The target is a bacterial pyrophosphatase.

Target sequence: MTSLISLAARFEQASKKYAADNGIRRTEEWFTLKMQEELGELTQAWMKWAGHGRRKGKSETDLHHDMSDETADLLGHVLLFARQHNIDLEAAIRRKWRFDPTTDTPFSEVD

Starting minibinder sequence: NPKPLNEPLLRLLIRAGFARYGARYLLKSGDGDYTLETFREEFEDYLDDFIDDEDKKDEIMDQFDEFFN

The two are predicted to dock like this:
């Protein structure tokens, strides 16, 4: 099972390379603006998948694929934001959602 | 044929468009080729995928213009 910290490090490597290749300065505000942009893209993809937009020749499978891609993009940017701000997501999930994200047990009682 | 947009979904559409294209505009604000007019055109094109009612679209774009001009 890949840890959130390990996955965030892999997204950081990809994002640094992409930014360098494209002359992008990842300023402090970049991280929050990218999450906002990707949420908008995911919402648009979901609305199309849910039947509210023109399909332009795409099947339901194509639309689900598009929505899946935007979900991955948003996840990546949430992880980048968490890394940039030294957020311990595993601790925050345990505290807020009341389960241990590092185990394969569906529910864990907190001591 | 697209499903109709009720008022909550129409508001979601507008917010998602501002999230996507407004954020893009702010990210690219130092780029001479990406202007407020670029943002406006992308947002209007975005609405075309979802809204057939030209009067409703014009109303939304009038509000866009009021906010930014």

All structures and outcomes here are computed predictions, and none has been confirmed by experiment.

## Trial 1

Ala19→Pro changes a residue in the binder's first helix that rests against the target's Gln36. Predicted binding is much weaker than for the starting design, and the variant cannot be placed reliably on the target. Proline lacks the backbone NH that helical hydrogen bonding needs, so it probably distorts this helix.

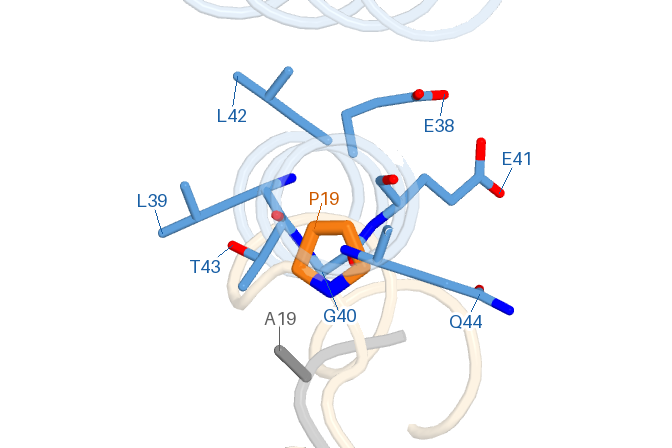
Ala19→Pro overlaid on the earlier pose near target residues Glu38 to Gln44, with the old side chain gray, the new one orange and the target's residues blue. These views use one predicted model apiece and draw its polar contacts as dashes; the text counts only contacts that most of the models share.

## Trial 2

Leu5→Ala alters the binder's opening loop at the target's His52. In the first helix, Leu13→Ile alters a contact with target Met47, and Arg20→Ala removes a side chain that covers target Gly40, salt-bridges Glu41 and hydrogen-bonds to Gln44. The combination is computed to be unfavorable. No dependable complex emerges; lost side-chain bulk is a plausible cause, but the edits cannot be separated.

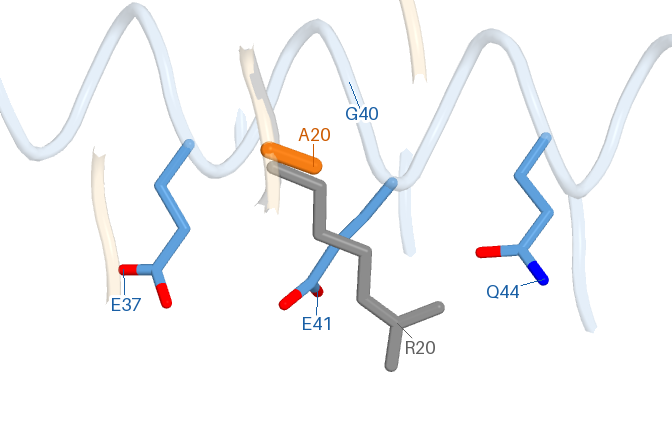
Arg20→Ala overlaid on the earlier pose, with target Glu37, Gly40, Glu41 and Gln44.

## Trial 3

Ala23→Ser adds a hydroxyl where the first helix meets the target's Leu33, Gln36 and Glu37. The edit is expected to enhance affinity, and this variant becomes the working design. Serine keeps the contacts with Leu33 and Glu37, while neither it nor binder Ala19 still lies against Gln36. A small polar group may suit this partly charged spot, though no new hydrogen bond from the serine explains the gain.

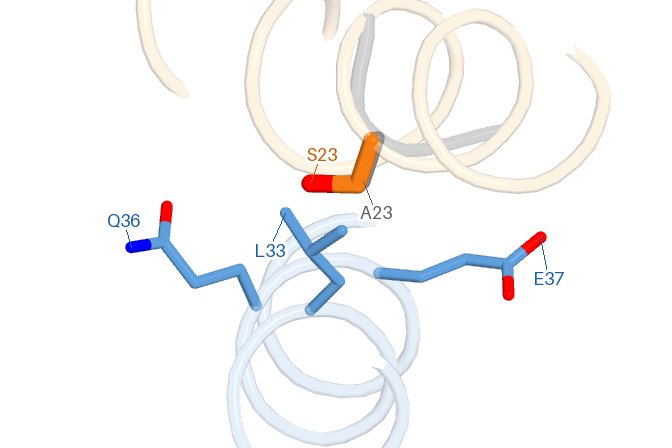
Ala23→Ser beside target Leu33, Gln36 and Glu37.

## Trial 4

Tyr46→Arg replaces a second-helix ring lying against the target's Gln44, and Asp52→Gln neutralizes a loop residue salt-bridged to target Arg54. The variant is expected to be a much weaker binder than the working design. Its placement is uncertain. Both edits make the binder more positive near the target's Lys48, Arg54 and Lys56, which probably spoils the charge match.

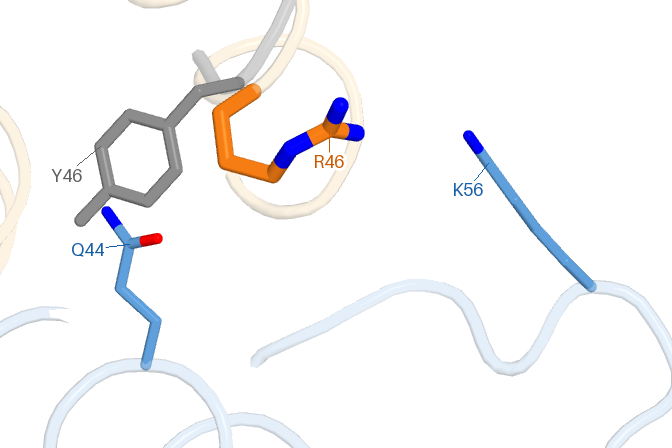
Tyr46→Arg with target Gln44 and Lys56.

## Trial 5

This trial combines Lys3→Val, Arg20→Val and Leu27→Met. Binder Lys3 hydrogen-bonds to the target backbone at Ala50 and Gly51, Arg20 bonds with target Glu41 and Gln44, and Leu27 sits against target Trp30 and Leu33. Predicted binding is weaker. Met27 also reaches target Lys34, but Val3 loses the Ala50 bond while gaining a backbone bond to target His52, and Val20 keeps only its packing. The lost polar links may outweigh the additions.

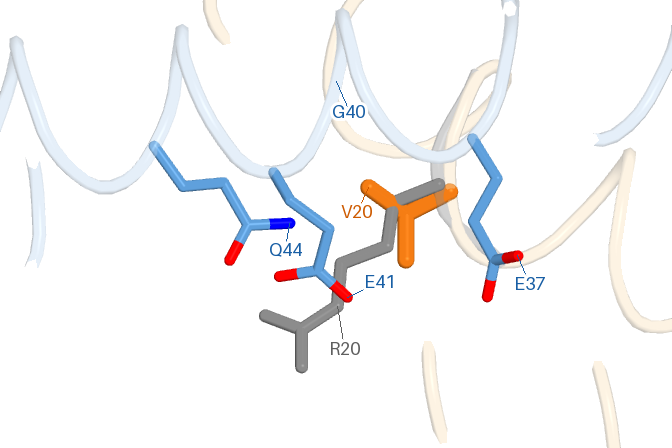
Arg20→Val facing target Glu37, Gly40, Glu41 and Gln44.

## Trial 6

Ala19→Gln and Arg20→Leu change neighbors in the first helix. In the working design, Ala19 has a backbone hydrogen bond with target Glu37, while Arg20 engages target Gly40, Glu41 and Gln44. The pair is expected to reduce affinity. Gln19 only grazes the target, and Leu20 lies on Gly40 and Glu41 without arginine's polar bonds, so little seems to replace what is lost.

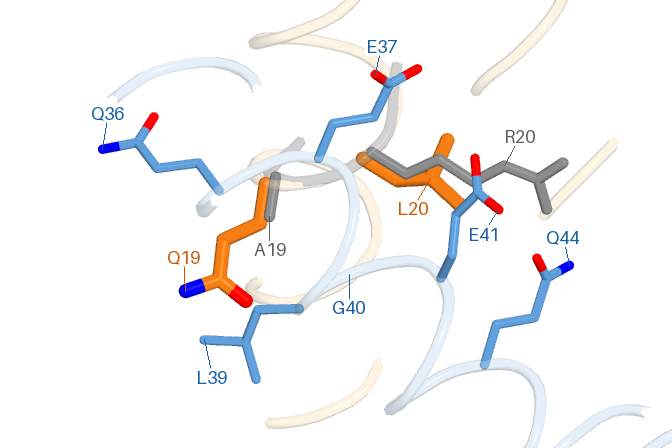
Arg20→Leu and Ala19→Gln near target Gln36, Glu37, Leu39, Gly40, Glu41 and Gln44.

## Trial 7

Pro2→Met and Ala16→Ser change residues touching the target's Gly53 and Thr43, respectively, and Asp48→Glu lengthens one with a backbone hydrogen bond to target Arg54. Together they are computed to be unfavorable. Met2 extends to Arg54, Ser16 adds a backbone hydrogen bond with target Gln44, and Glu48 keeps the existing bond. These contacts do not explain the decline, though burying a hydroxyl at position 16 could carry a cost.

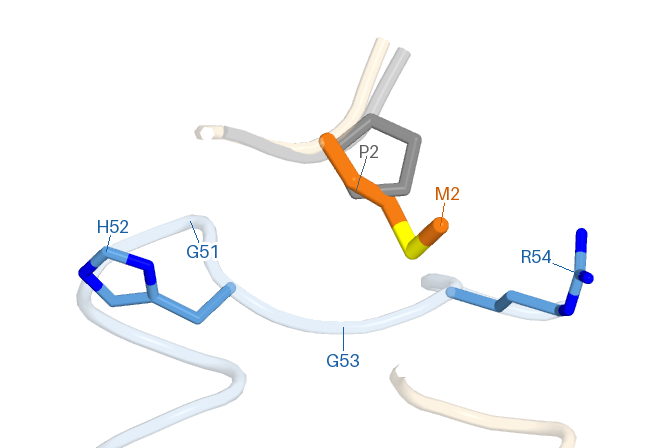
Pro2→Met beside the target loop from Gly51 to Arg54.

## Trial 8

Arg20→Val again removes the partner of target Glu41 and Gln44, now alongside Gly30→Asp at a first-helix position with no consistent target contact. The result is expected to be a weaker binder. Val20 retains only packing, and Asp30 finds no partner. Binder Ala19 regains target Gln36, but binder Ser23 and Asp49 lose their packing against target Leu33 and Lys48, suggesting a subtly poorer fit.

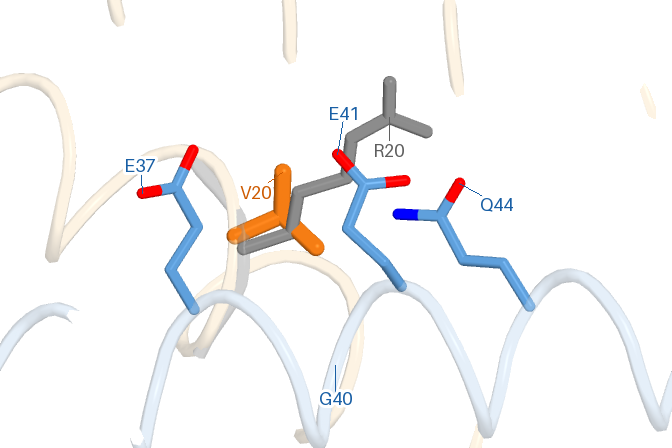
Arg20→Val among target Glu37, Gly40, Glu41 and Gln44.

## Trial 9

Leu27→Met changes the contact with target Trp30 and Leu33, Asp48→Glu changes the residue with a backbone bond to target Arg54, and Gln63→Met lies off the interface in the third helix. Predicted binding is essentially unchanged, and the working design stays as it is. Met27 spreads onto target Lys34 and Glu37, Glu48 preserves the bond, and Met63 has no lasting contact. The wider footprint brings no evident net benefit here.

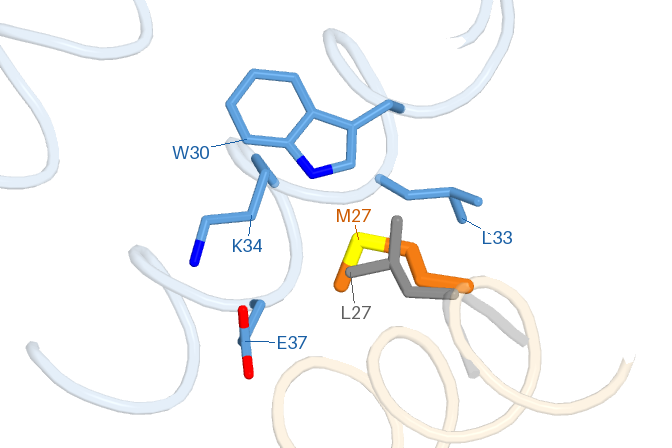
Leu27→Met against target Trp30, Leu33, Lys34 and Glu37.

## Trial 10

Leu12→Glu puts a charge where the first helix leans on the target's Thr43. The edit is computed to be strongly unfavorable. Glu12 hardly reaches Thr43, and a new contact between binder Leu9 and target Met47 does not compensate. The site probably needs nonpolar packing, since a carboxylate is costly to pull from water without a positive partner.

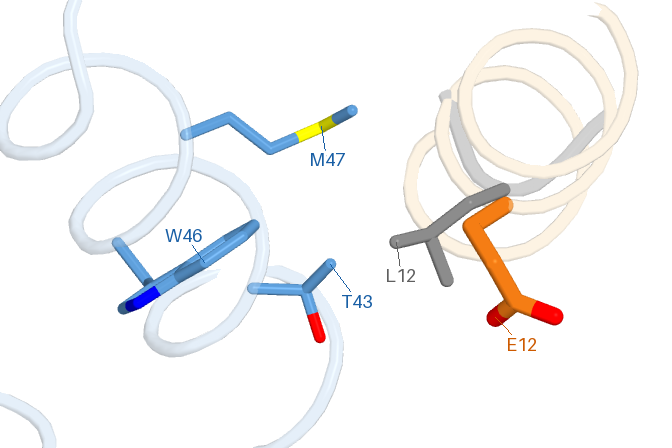
Leu12→Glu near target Thr43, Trp46 and Met47.

## Trial 11

Pro2→Met, Arg20→Val and Tyr46→Met come together. Binder Pro2 touches target Gly53, Arg20 engages target Gly40, Glu41 and Gln44, and Tyr46 also meets Gln44. The variant is expected to be a stronger binder, and all three edits join the working design. Met2 adds contact with target Arg54, Val20 rests on Gly40 and Glu41, and Met46 just brushes Gln44.

The contacts offer no clear explanation. Since Met2 and Val20 each appeared in unfavorable combinations, their value may depend on their surroundings; perhaps shrinking positions 20 and 46 together lets the helices settle better.

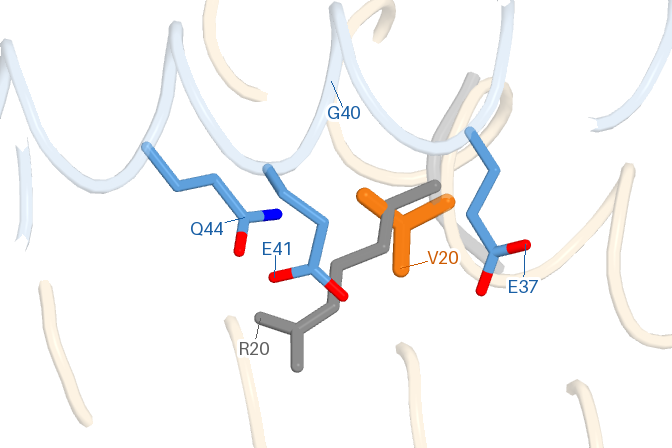
Arg20→Val opposite target Glu37, Gly40, Glu41 and Gln44.

## Trial 12

The edits are Pro4→Tyr, Val20→Lys and Asp49→Glu. Binder Pro4 skims target His52, Val20 covers target Gly40 and Glu41, and Asp49 salt-bridges target Lys48 and Lys56 while sharing a backbone bond with Arg54. Predicted binding is far weaker, with no trustworthy bound arrangement. A longer acid might misalign the salt bridges and losing proline might loosen the loop, but no edit can be singled out.

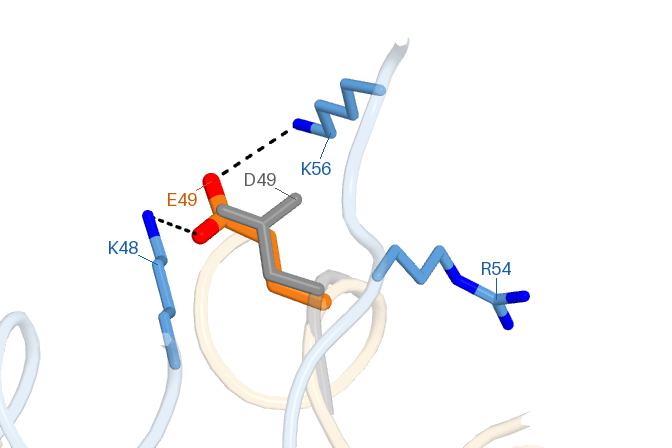
Asp49→Glu with target Lys48, Arg54 and Lys56.

## Trial 13

Ala16→Phe enlarges a residue facing target Gly40 and Thr43, and Val20→Ala trims one on Gly40 and Glu41. Phe50→Leu removes a second-helix ring nestled among target Gln44, Met47, Lys48, His52 and Gly53. The set is expected to reduce affinity sharply. The complex is too uncertain to read, but crowding at position 16 and underfilling at 20 or 50 are plausible causes.

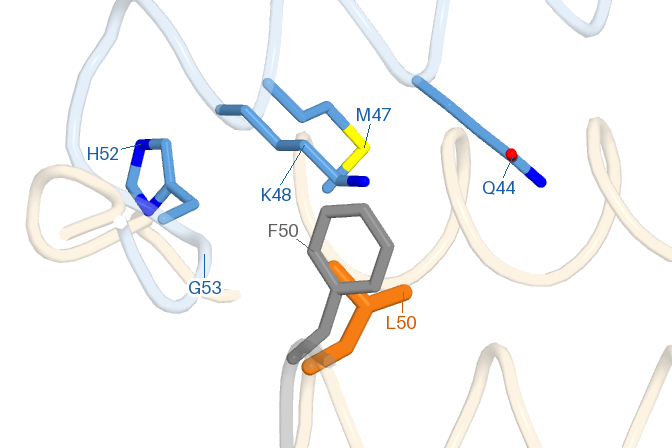
Phe50→Leu overlaid on the earlier pose, with target Gln44, Met47, Lys48, His52 and Gly53.

## Trial 14

Lys3→Arg changes the residue holding the target's Ala50, Gly51 and His52, and Leu13→Ile reshapes the contact with target Met47. The pair is computed to be about neutral and is not carried forward. Both new residues keep their predecessors' contacts, as fits their similar chemistry. Elsewhere, binder Leu9 gains Met47 while binder Phe50 loses His52.

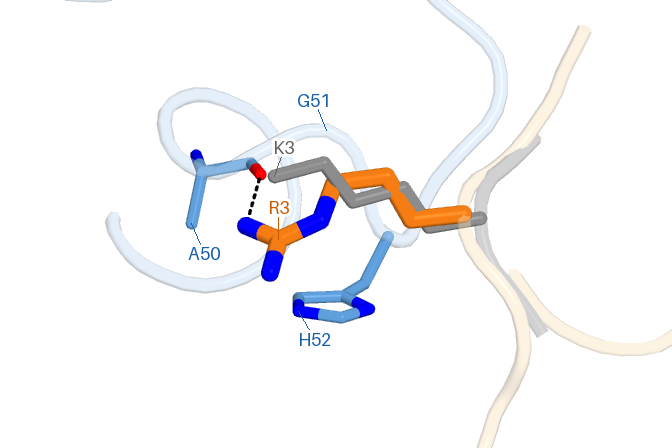
Lys3→Arg beside target Ala50, Gly51 and His52.

## Trial 15

Leu27→Met and Asp48→Glu return as a pair, at the contact with target Trp30 and Leu33 and the backbone bond to target Arg54. Predicted binding is stronger, and both enter the working design. Met27 adds target Lys34, while Glu48 maintains the bond. Methionine's flexible reach or the longer acid near a basic loop may help. The difference from trial 9 could reflect either the edits adopted since or the absence of Gln63→Met.

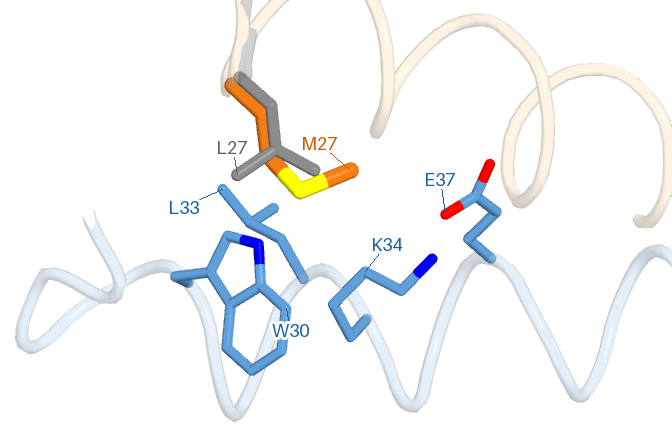
Leu27→Met with target Trp30, Leu33, Lys34 and Glu37.

## Trial 16

Leu9→Gln and Ala16→Ser add polarity to the first helix, where Leu9 touches target His52 and Ala16 touches target Gly40 and Thr43. Gln63→Met accompanies them outside the interface. The combination is computed to be highly unfavorable. Gln9 only skims target Met47 and His52, Ser16 trades Gly40 for packing and a hydrogen bond with target Gln44, and binder Leu12 gains Met47. Lost nonpolar packing probably outweighs these additions.

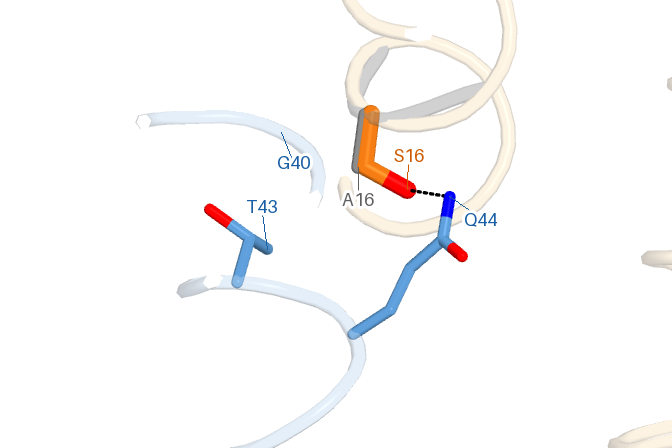
Ala16→Ser facing target Gly40, Thr43 and Gln44.

## Trial 17

Leu9→Gln, at the contact with target His52, is now paired with Lys57→Ile, at a third-helix position that does not regularly meet the target. The variant is expected to be a far weaker binder, and its position on the target is unresolved. Gln9 is common to this decline and the previous one, suggesting that leucine matters here, although the edit is never tested alone.

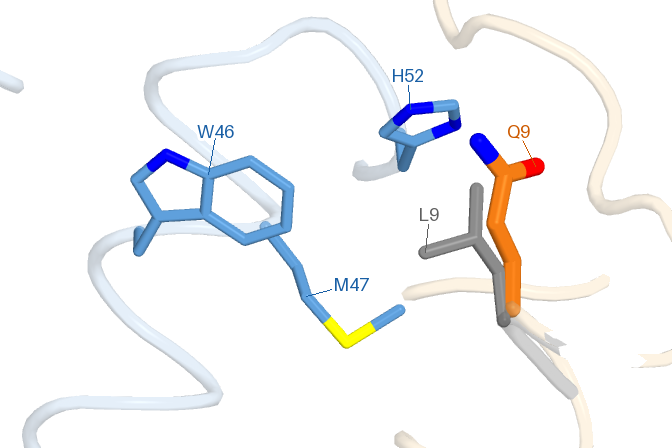
Leu9→Gln overlaid on the earlier pose, with target Trp46, Met47 and His52.

## Trial 18

Met2→Tyr places a ring where the binder meets target Gly53 and Arg54, and Leu12→Met changes the contact with target Thr43. Predicted binding is much weaker, and no reliable complex shows the new contacts. Tyrosine may fit the target loop poorly, or position 12 may need leucine's branched shape as well as its nonpolar character.

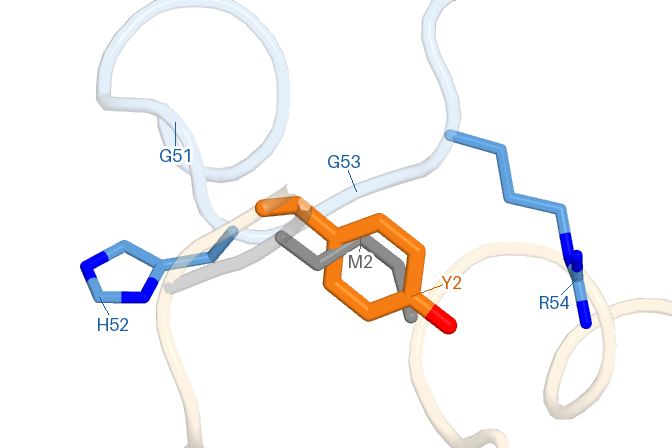
Met2→Tyr beside target Gly51, His52, Gly53 and Arg54.

## Final design

The best design overall comes from trial 15 and carries Pro2→Met, Arg20→Val, Ala23→Ser, Leu27→Met, Tyr46→Met and Asp48→Glu. It is expected to be a much stronger binder than the starting design, and its interface is predicted with confidence.

Final sequence: NMKPLNEPLLRLLIRAGFAVYGSRYLMKSGDGDYTLETFREEFEDMLEDFIDDEDKKDEIMDQFDEFFN

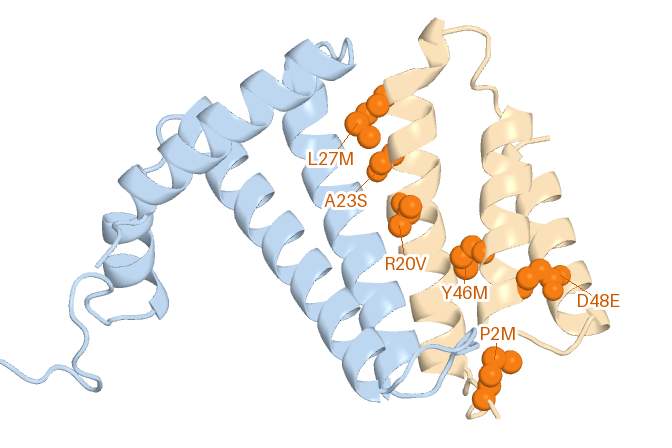
The whole final complex, with the target pale blue, the binder pale orange and side chains that differ from the start as orange spheres.

## What the target wants from a binder

The predictions favor a largely nonpolar face on the binder's first helix. Leu9, Leu12 and Leu13 meet target His52, Thr43 and Met47, with isoleucine apparently tolerated at 13. Small residues suit the close approaches: alanine at 16 against target Gly40 and Thr43, and serine at 23 against target Leu33 and Glu37, the only gain traced to a single edit. Binder Leu26 and Met27 cover the target patch around Leu33. Met2, Val20 and Met46 are favored only as a group, as are Met27 and Glu48.

The modelled interface also pairs opposite charges. Binder Arg24, never edited, bridges target Glu37 and Glu41, while binder Asp49 and Asp52 meet the target's Lys48, Lys56 and Arg54. Nearby, binder Phe50 supplies an aromatic ring against target Met47 and its neighbors, and lysine or arginine at binder position 3 holds the target backbone at Ala50.

The clearest things to avoid are proline at binder position 19 and an acid at 12. Combined edits also argue, less directly, against polar residues at 9 or 16, bulk at 16, a smaller residue at 50, tyrosine at 2 together with methionine at 12, and added positive charge facing the target's basic loop.